The starting design is a 64-residue minibinder that lays two helices against a largely helical face of its target, a glutamyl-tRNA amidotransferase from the Cyanobacteriota/Melainabacteria group. All structures and binding effects described here are computed, not measured.

Starting design: SEEEEAKDMLAWAQRKLGGAEAELAAGGLSRIDERILESDKREYQGFVRQFKALVREARAAAAQ

Target: MFNKINEELKKAMKEKNELRLSTLRMLKSKILYVNARGELPEAEITKIIIKYSKELKESIEEFKKVERTAEVARHEQELKIVAEFLPPELSADEVKKIVAQTIKETGAASIKEMGKVMKEISGKHAGVDGKLVSQLVREALQ

From the binder's first helix, Met9 and Trp12 rest against the target around Arg25. From the second, Phe47 and Phe51 cover the target's stretch from Met26 to Tyr33, while Ile32 and Asp33 meet its Glu62 and Arg68. Each variant is compared with the incumbent, the best design so far.

## Position 13

What happens on changing alanine 13 to glutamine in the first helix? The calculation disfavors it. Ala13 has no steady contact with the target, and the variant cannot be placed reliably, so the contacts leave this result unexplained.

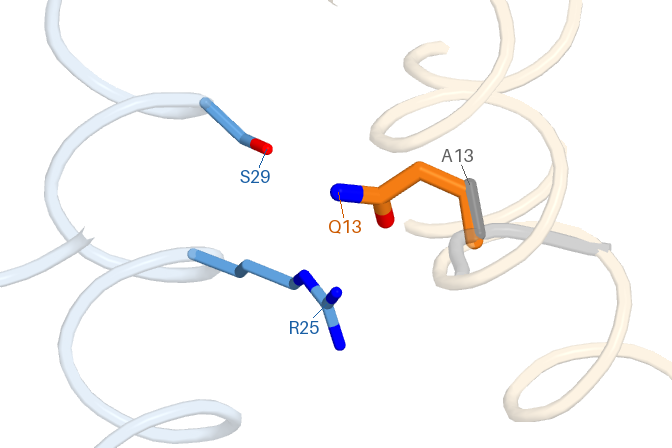
Alanine 13 (old side chain, gray) to glutamine (new, orange), overlaid on the earlier pose, with target Arg25 and Ser29 (blue). Each close-up shows one of several predicted models, with close polar atoms joined by dashes; a bond that most other predictions lack is treated as absent in the text.

## Position 47

How does phenylalanine 47 to leucine fare in the second helix? It is disfavored. The ring lies across target Met26, Ser29, Lys30 and Tyr33, and with leucine no dependable binding arrangement emerges. A smaller hydrophobic side chain probably cannot span this patch.

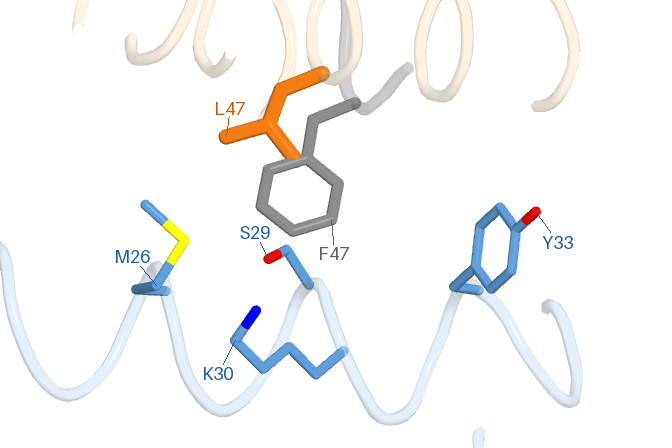
Phenylalanine 47 to leucine, with target Met26, Ser29, Lys30 and Tyr33.

## Position 32

What about isoleucine 32 to glutamate, early in the second helix? The calculation disfavors this substitution. Isoleucine leans on target Glu62, whereas the variant's placement is uncertain. Repulsion between neighboring carboxylates is a plausible cause.

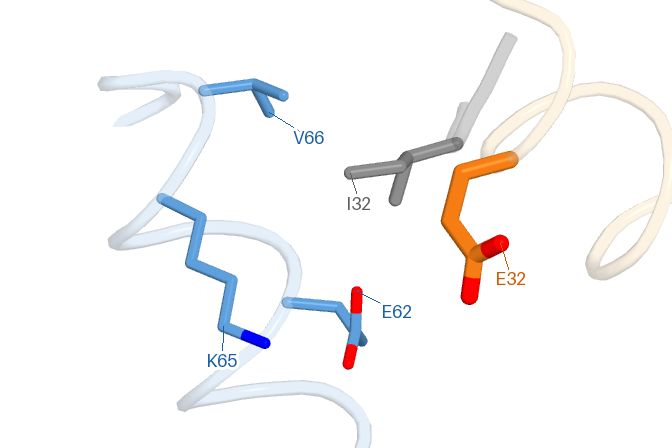
Isoleucine 32 to glutamate, with target Glu62, Lys65 and Val66.

## Position 33

Next door, what comes of aspartate 33 to glutamate? It is strongly favored and becomes the incumbent. Aspartate forms a salt bridge with target Arg68; glutamate keeps it and also nestles against target Phe63, Val66 and Arg68. The extra methylene seems to supply reach and packing surface without sacrificing the charge.

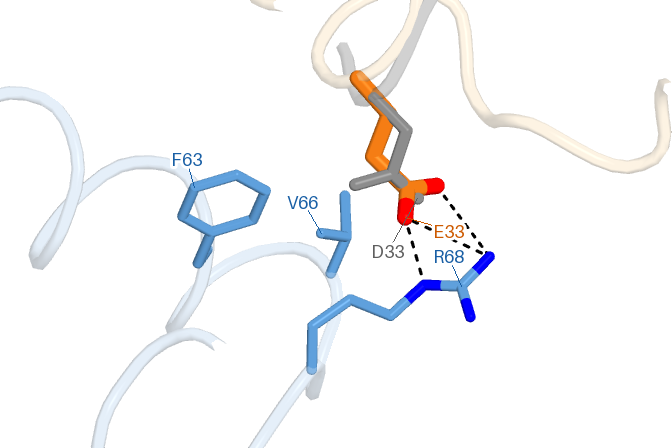
Aspartate 33 to glutamate, with target Phe63, Val66 and Arg68.

## Positions 47 and 51

What if phenylalanine 47 to tyrosine accompanies phenylalanine 51 to isoleucine? The calculation strongly disfavors the pair. Both original rings touch target Ser29, with Phe51 also reaching target Leu32, but the variant finds no convincing fit. The added hydroxyl, the lost ring or both could be responsible.

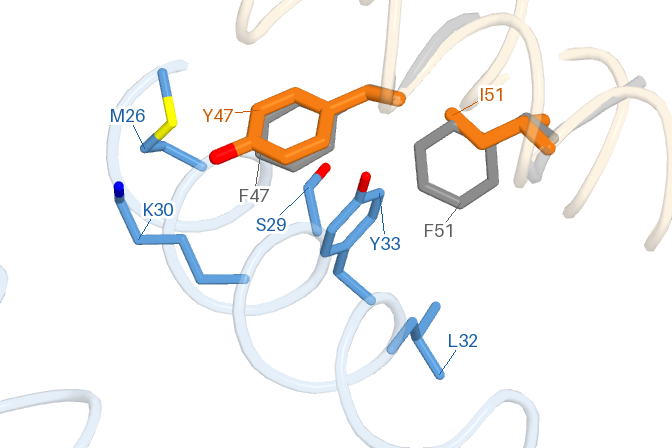
Phenylalanine 47 to tyrosine and phenylalanine 51 to isoleucine, overlaid on the earlier pose, with target Met26, Ser29, Leu32 and Tyr33.

## Position 9

How does methionine 9 to glutamate compare? This variant is strongly disfavored. Methionine lies along target Arg25 and Lys28. Glutamate gains a salt bridge to Lys28 but leaves Arg25, while binder Asp8 loses its bridge to Arg25 and binder Trp12 its hydrogen bond to target Ser22. Covering the hydrocarbon stems of these basic residues may matter more than pairing a charge.

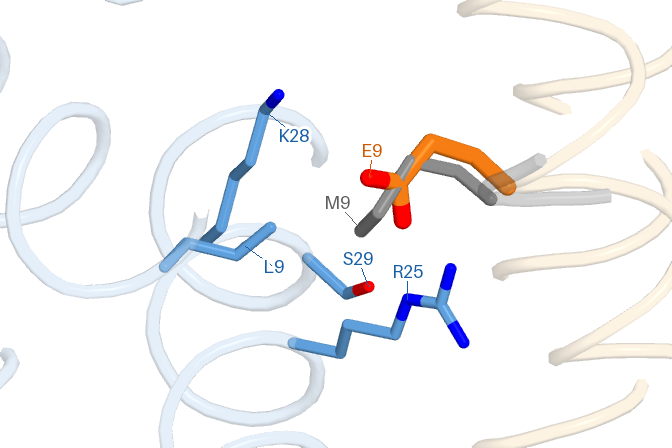
Methionine 9 to glutamate, with target Leu9, Arg25, Lys28 and Ser29.

## Position 5

One turn earlier, what does glutamate 5 to aspartate do? The calculation is essentially indifferent, and the incumbent stays. Glutamate only grazes target Lys28, so the shorter aspartate, with no steady contact, presumably gives up little.

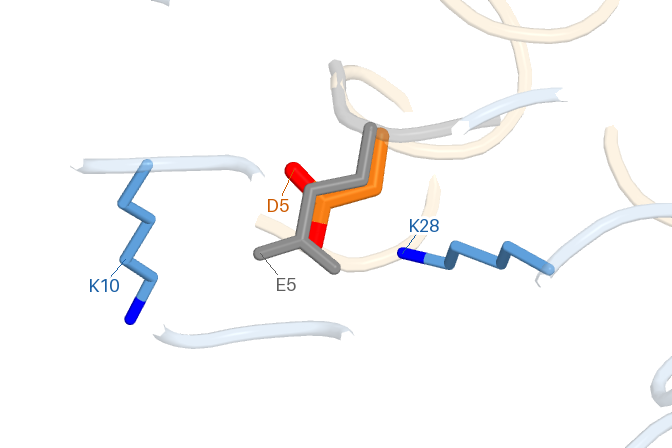
Glutamate 5 to aspartate, with target Lys10 and Lys28.

## Positions 33 and 43

What follows from glutamate 33 to alanine with glutamate 43 to tyrosine? The combination is strongly disfavored. Ala33 merely brushes target Phe63 and Arg68, without the salt bridge. Tyr43 trades a salt bridge with target Lys30 for a hydrogen bond to target Glu55. Either lost charge pair could contribute.

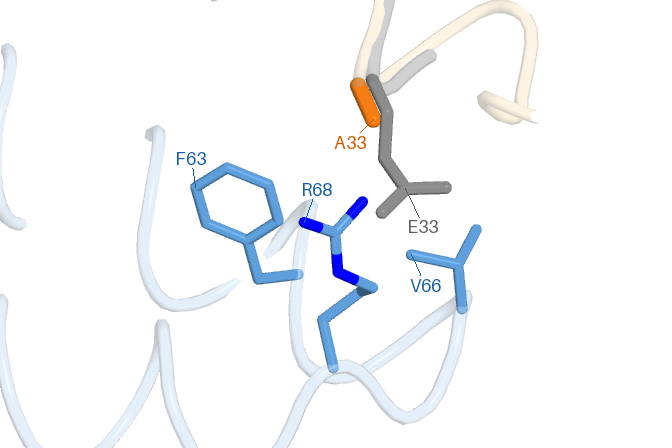
Glutamate 33 to alanine, with target Phe63, Val66 and Arg68.

## Positions 12 and 23

And tryptophan 12 to phenylalanine with glutamate 23 to lysine, both in the first helix? The calculation favors this variant, and both substitutions carry forward. Phe12 gives up tryptophan's hydrogen bond to target Ser22 and its contact with Ser29, yet sits against Ser22, Arg25 and Met26. Lys23 just reaches target Glu71, where glutamate had no steady partner, and binder Lys16 settles onto target Met26. The gain may reflect ring fit, complementary charge or both.

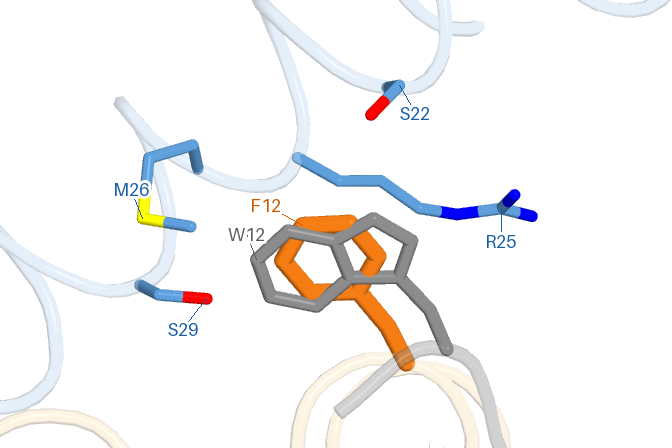
Tryptophan 12 to phenylalanine, with target Ser22, Arg25, Met26 and Ser29.

## Position 46

Where does glycine 46 to alanine, in the second helix, rank? It is neither favored nor disfavored, so glycine remains. The methyl group turns a glancing contact with target Tyr33 into a fuller one, apparently to little effect.

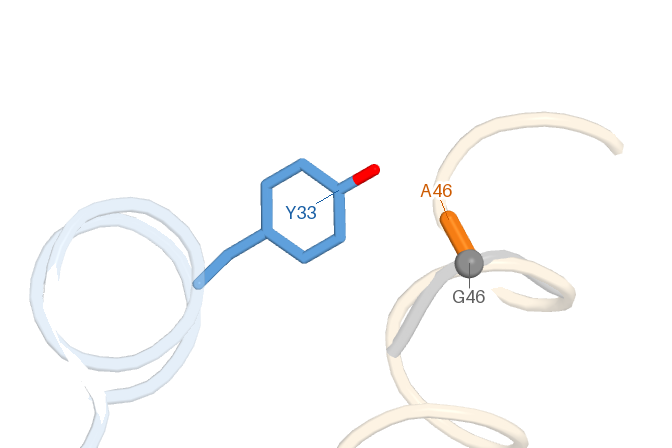
Glycine 46 to alanine, with target Tyr33.

## Positions 47 and 54

What results from phenylalanine 47 to glutamine plus leucine 54 to tyrosine? The pair is disfavored by the calculation. Gln47 replaces broad ring contact with a hydrogen bond to target Ser29. Where Leu54 skimmed target Ala36, Tyr54 rests on it and hydrogen bonds to the target backbone at Leu32 and Tyr33, though binder Gln50 loses its bond to Leu32. The new polar contacts may not repay the lost packing.

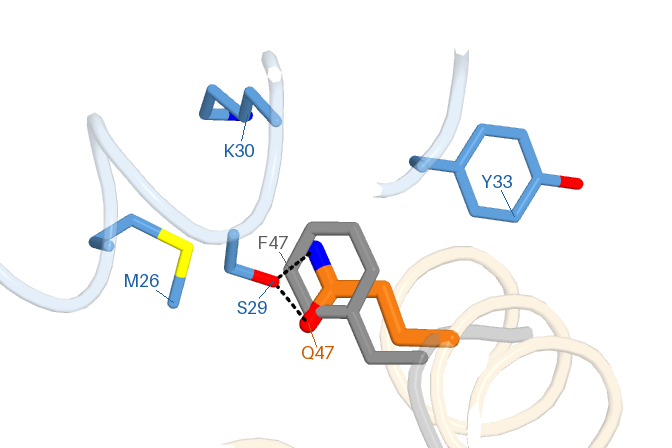
Phenylalanine 47 to glutamine, with target Met26, Ser29, Lys30 and Tyr33.

## Position 12

How is phenylalanine 12 to lysine received? It is strongly disfavored. Without the ring against target Ser22, Arg25 and Met26, the binder has no well-defined placement. Lysine probably covers this surface poorly and brings positive charge near Arg25.

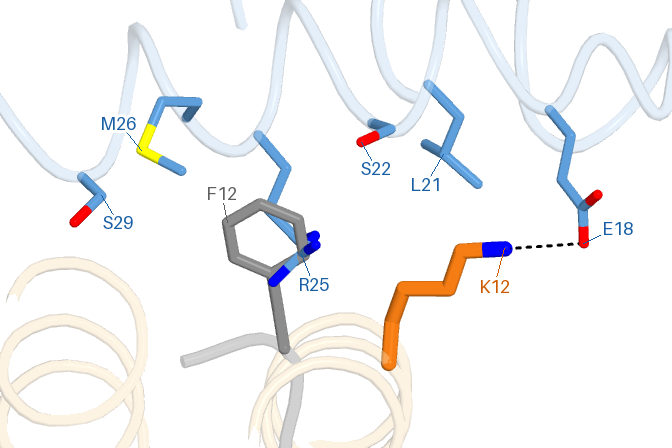
Phenylalanine 12 to lysine, with target residues including Ser22, Arg25 and Met26.

## Position 9 again

What does methionine 9 to tryptophan bring? The calculation strongly disfavors it. Tryptophan retains contact with target Arg25, Lys28 and Leu32 and adds target Leu9, but leaves Ser29, while binder Phe12 parts from target Ser22. The bulky ring may shift how the first helix sits.

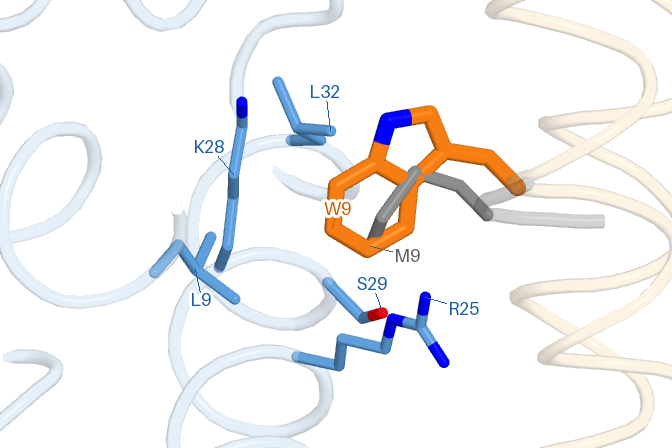
Methionine 9 to tryptophan, with target Leu9, Arg25, Lys28, Ser29 and Leu32.

## Position 12 again

And phenylalanine 12 to arginine? This substitution is strongly disfavored. The ring's seat on target Ser22, Arg25 and Met26 gives way to an uncertain complex. As with lysine, a flexible cation seems a poor neighbor for Arg25.

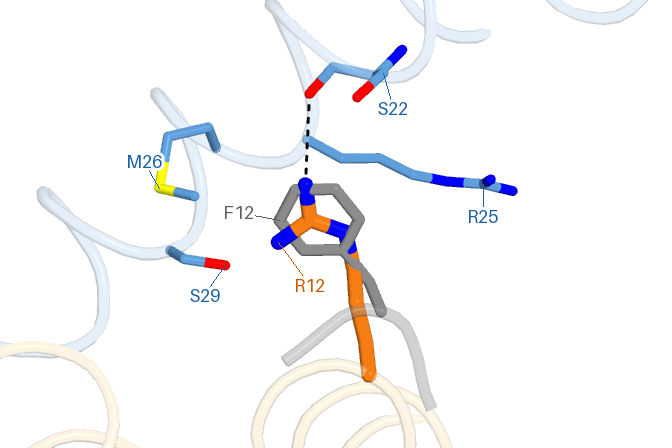
Phenylalanine 12 to arginine, with target Ser22, Arg25, Met26 and Ser29.

## Position 50

What is the effect of glutamine 50 to leucine in the second helix? It is favored by the calculation and joins the incumbent. Glutamine touches target Tyr33 and hydrogen bonds to the target backbone at Leu32 and Tyr33; leucine instead presses against both residues. Burying nonpolar surface may be worth more here than hydrogen bonds that water could also supply.

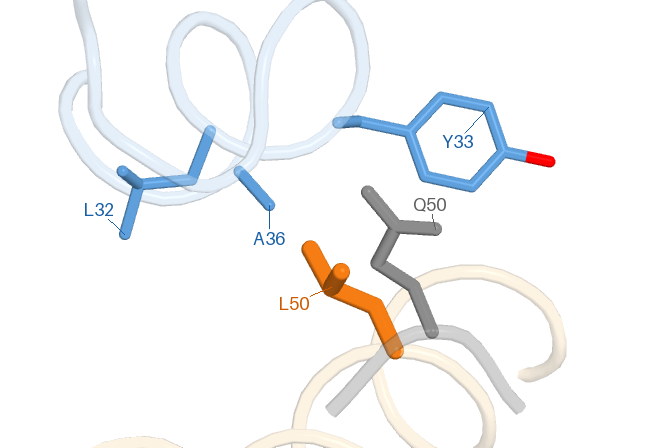
Glutamine 50 to leucine, with target Leu32, Tyr33 and Ala36.

## Positions 36 and 51

How do isoleucine 36 to leucine and phenylalanine 51 to alanine fare together? They are strongly disfavored. Residue 36 switches from target Glu62 to Phe63, Ala51 loses the ring's hold on target Ser29 and Leu32, and binder Met9 slips off target Arg25. The missing ring is a plausible cause, though neither substitution is tested alone.

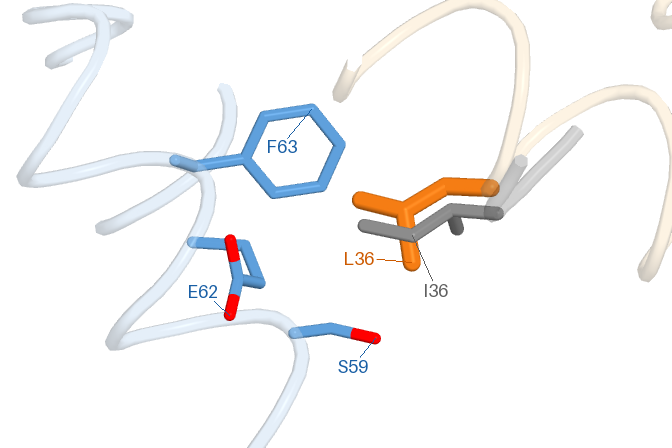
Isoleucine 36 to leucine, with target Ser59, Glu62 and Phe63.

## Position 30

What about serine 30 to threonine, in the loop between the helices? The calculation has no clear preference, and serine stays. Threonine firms up a faint contact with target Val66, which seemingly contributes little.

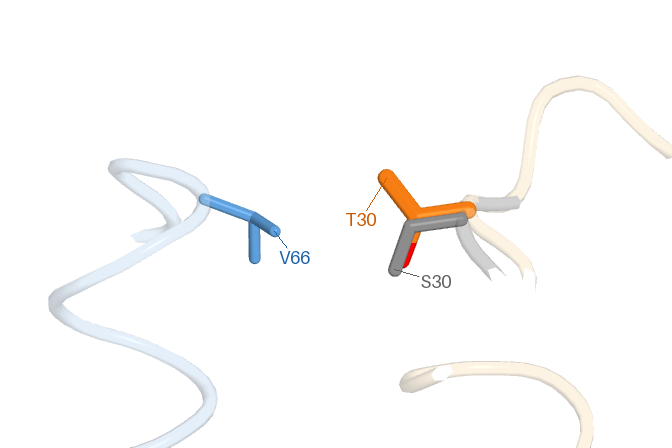
Serine 30 to threonine, with target Val66.

## What this target wants

The best design overall carries Phe12, Lys23, Glu33 and Leu50. It is strongly favored over the start, and its interface is predicted with confidence.

Its sequence: SEEEEAKDMLAFAQRKLGGAEAKLAAGGLSRIEERILESDKREYQGFVRLFKALVREARAAAAQ

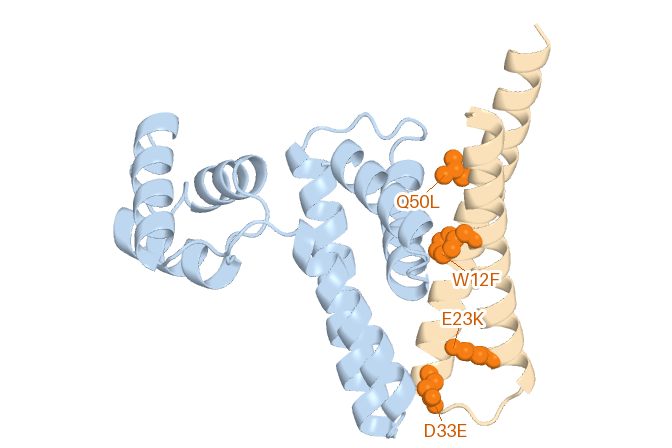
The final complex, with the target pale blue, the binder pale orange and side chains that differ from the start as orange spheres.

The predictions favor nonpolar coverage of the target helix from Ser22 to Tyr33. On the binder, that means a flexible methionine at 9, phenylalanine at 12 and 47, and leucine at 50, with phenylalanine at 51 supported only by paired substitutions. Near target Glu62 and Arg68, they favor isoleucine at 32 and a glutamate at 33 that both packs and pairs its charge. Binder Lys23 and Glu43 form modelled salt bridges with target Glu71 and Lys30, although their separate worth is untested.

The same predictions argue against positive charge at binder position 12, glutamate at 9 or 32, tryptophan at 9, glutamine at 13 and giving up the ring at 47. Added contact at 30 or 46 makes little computed difference.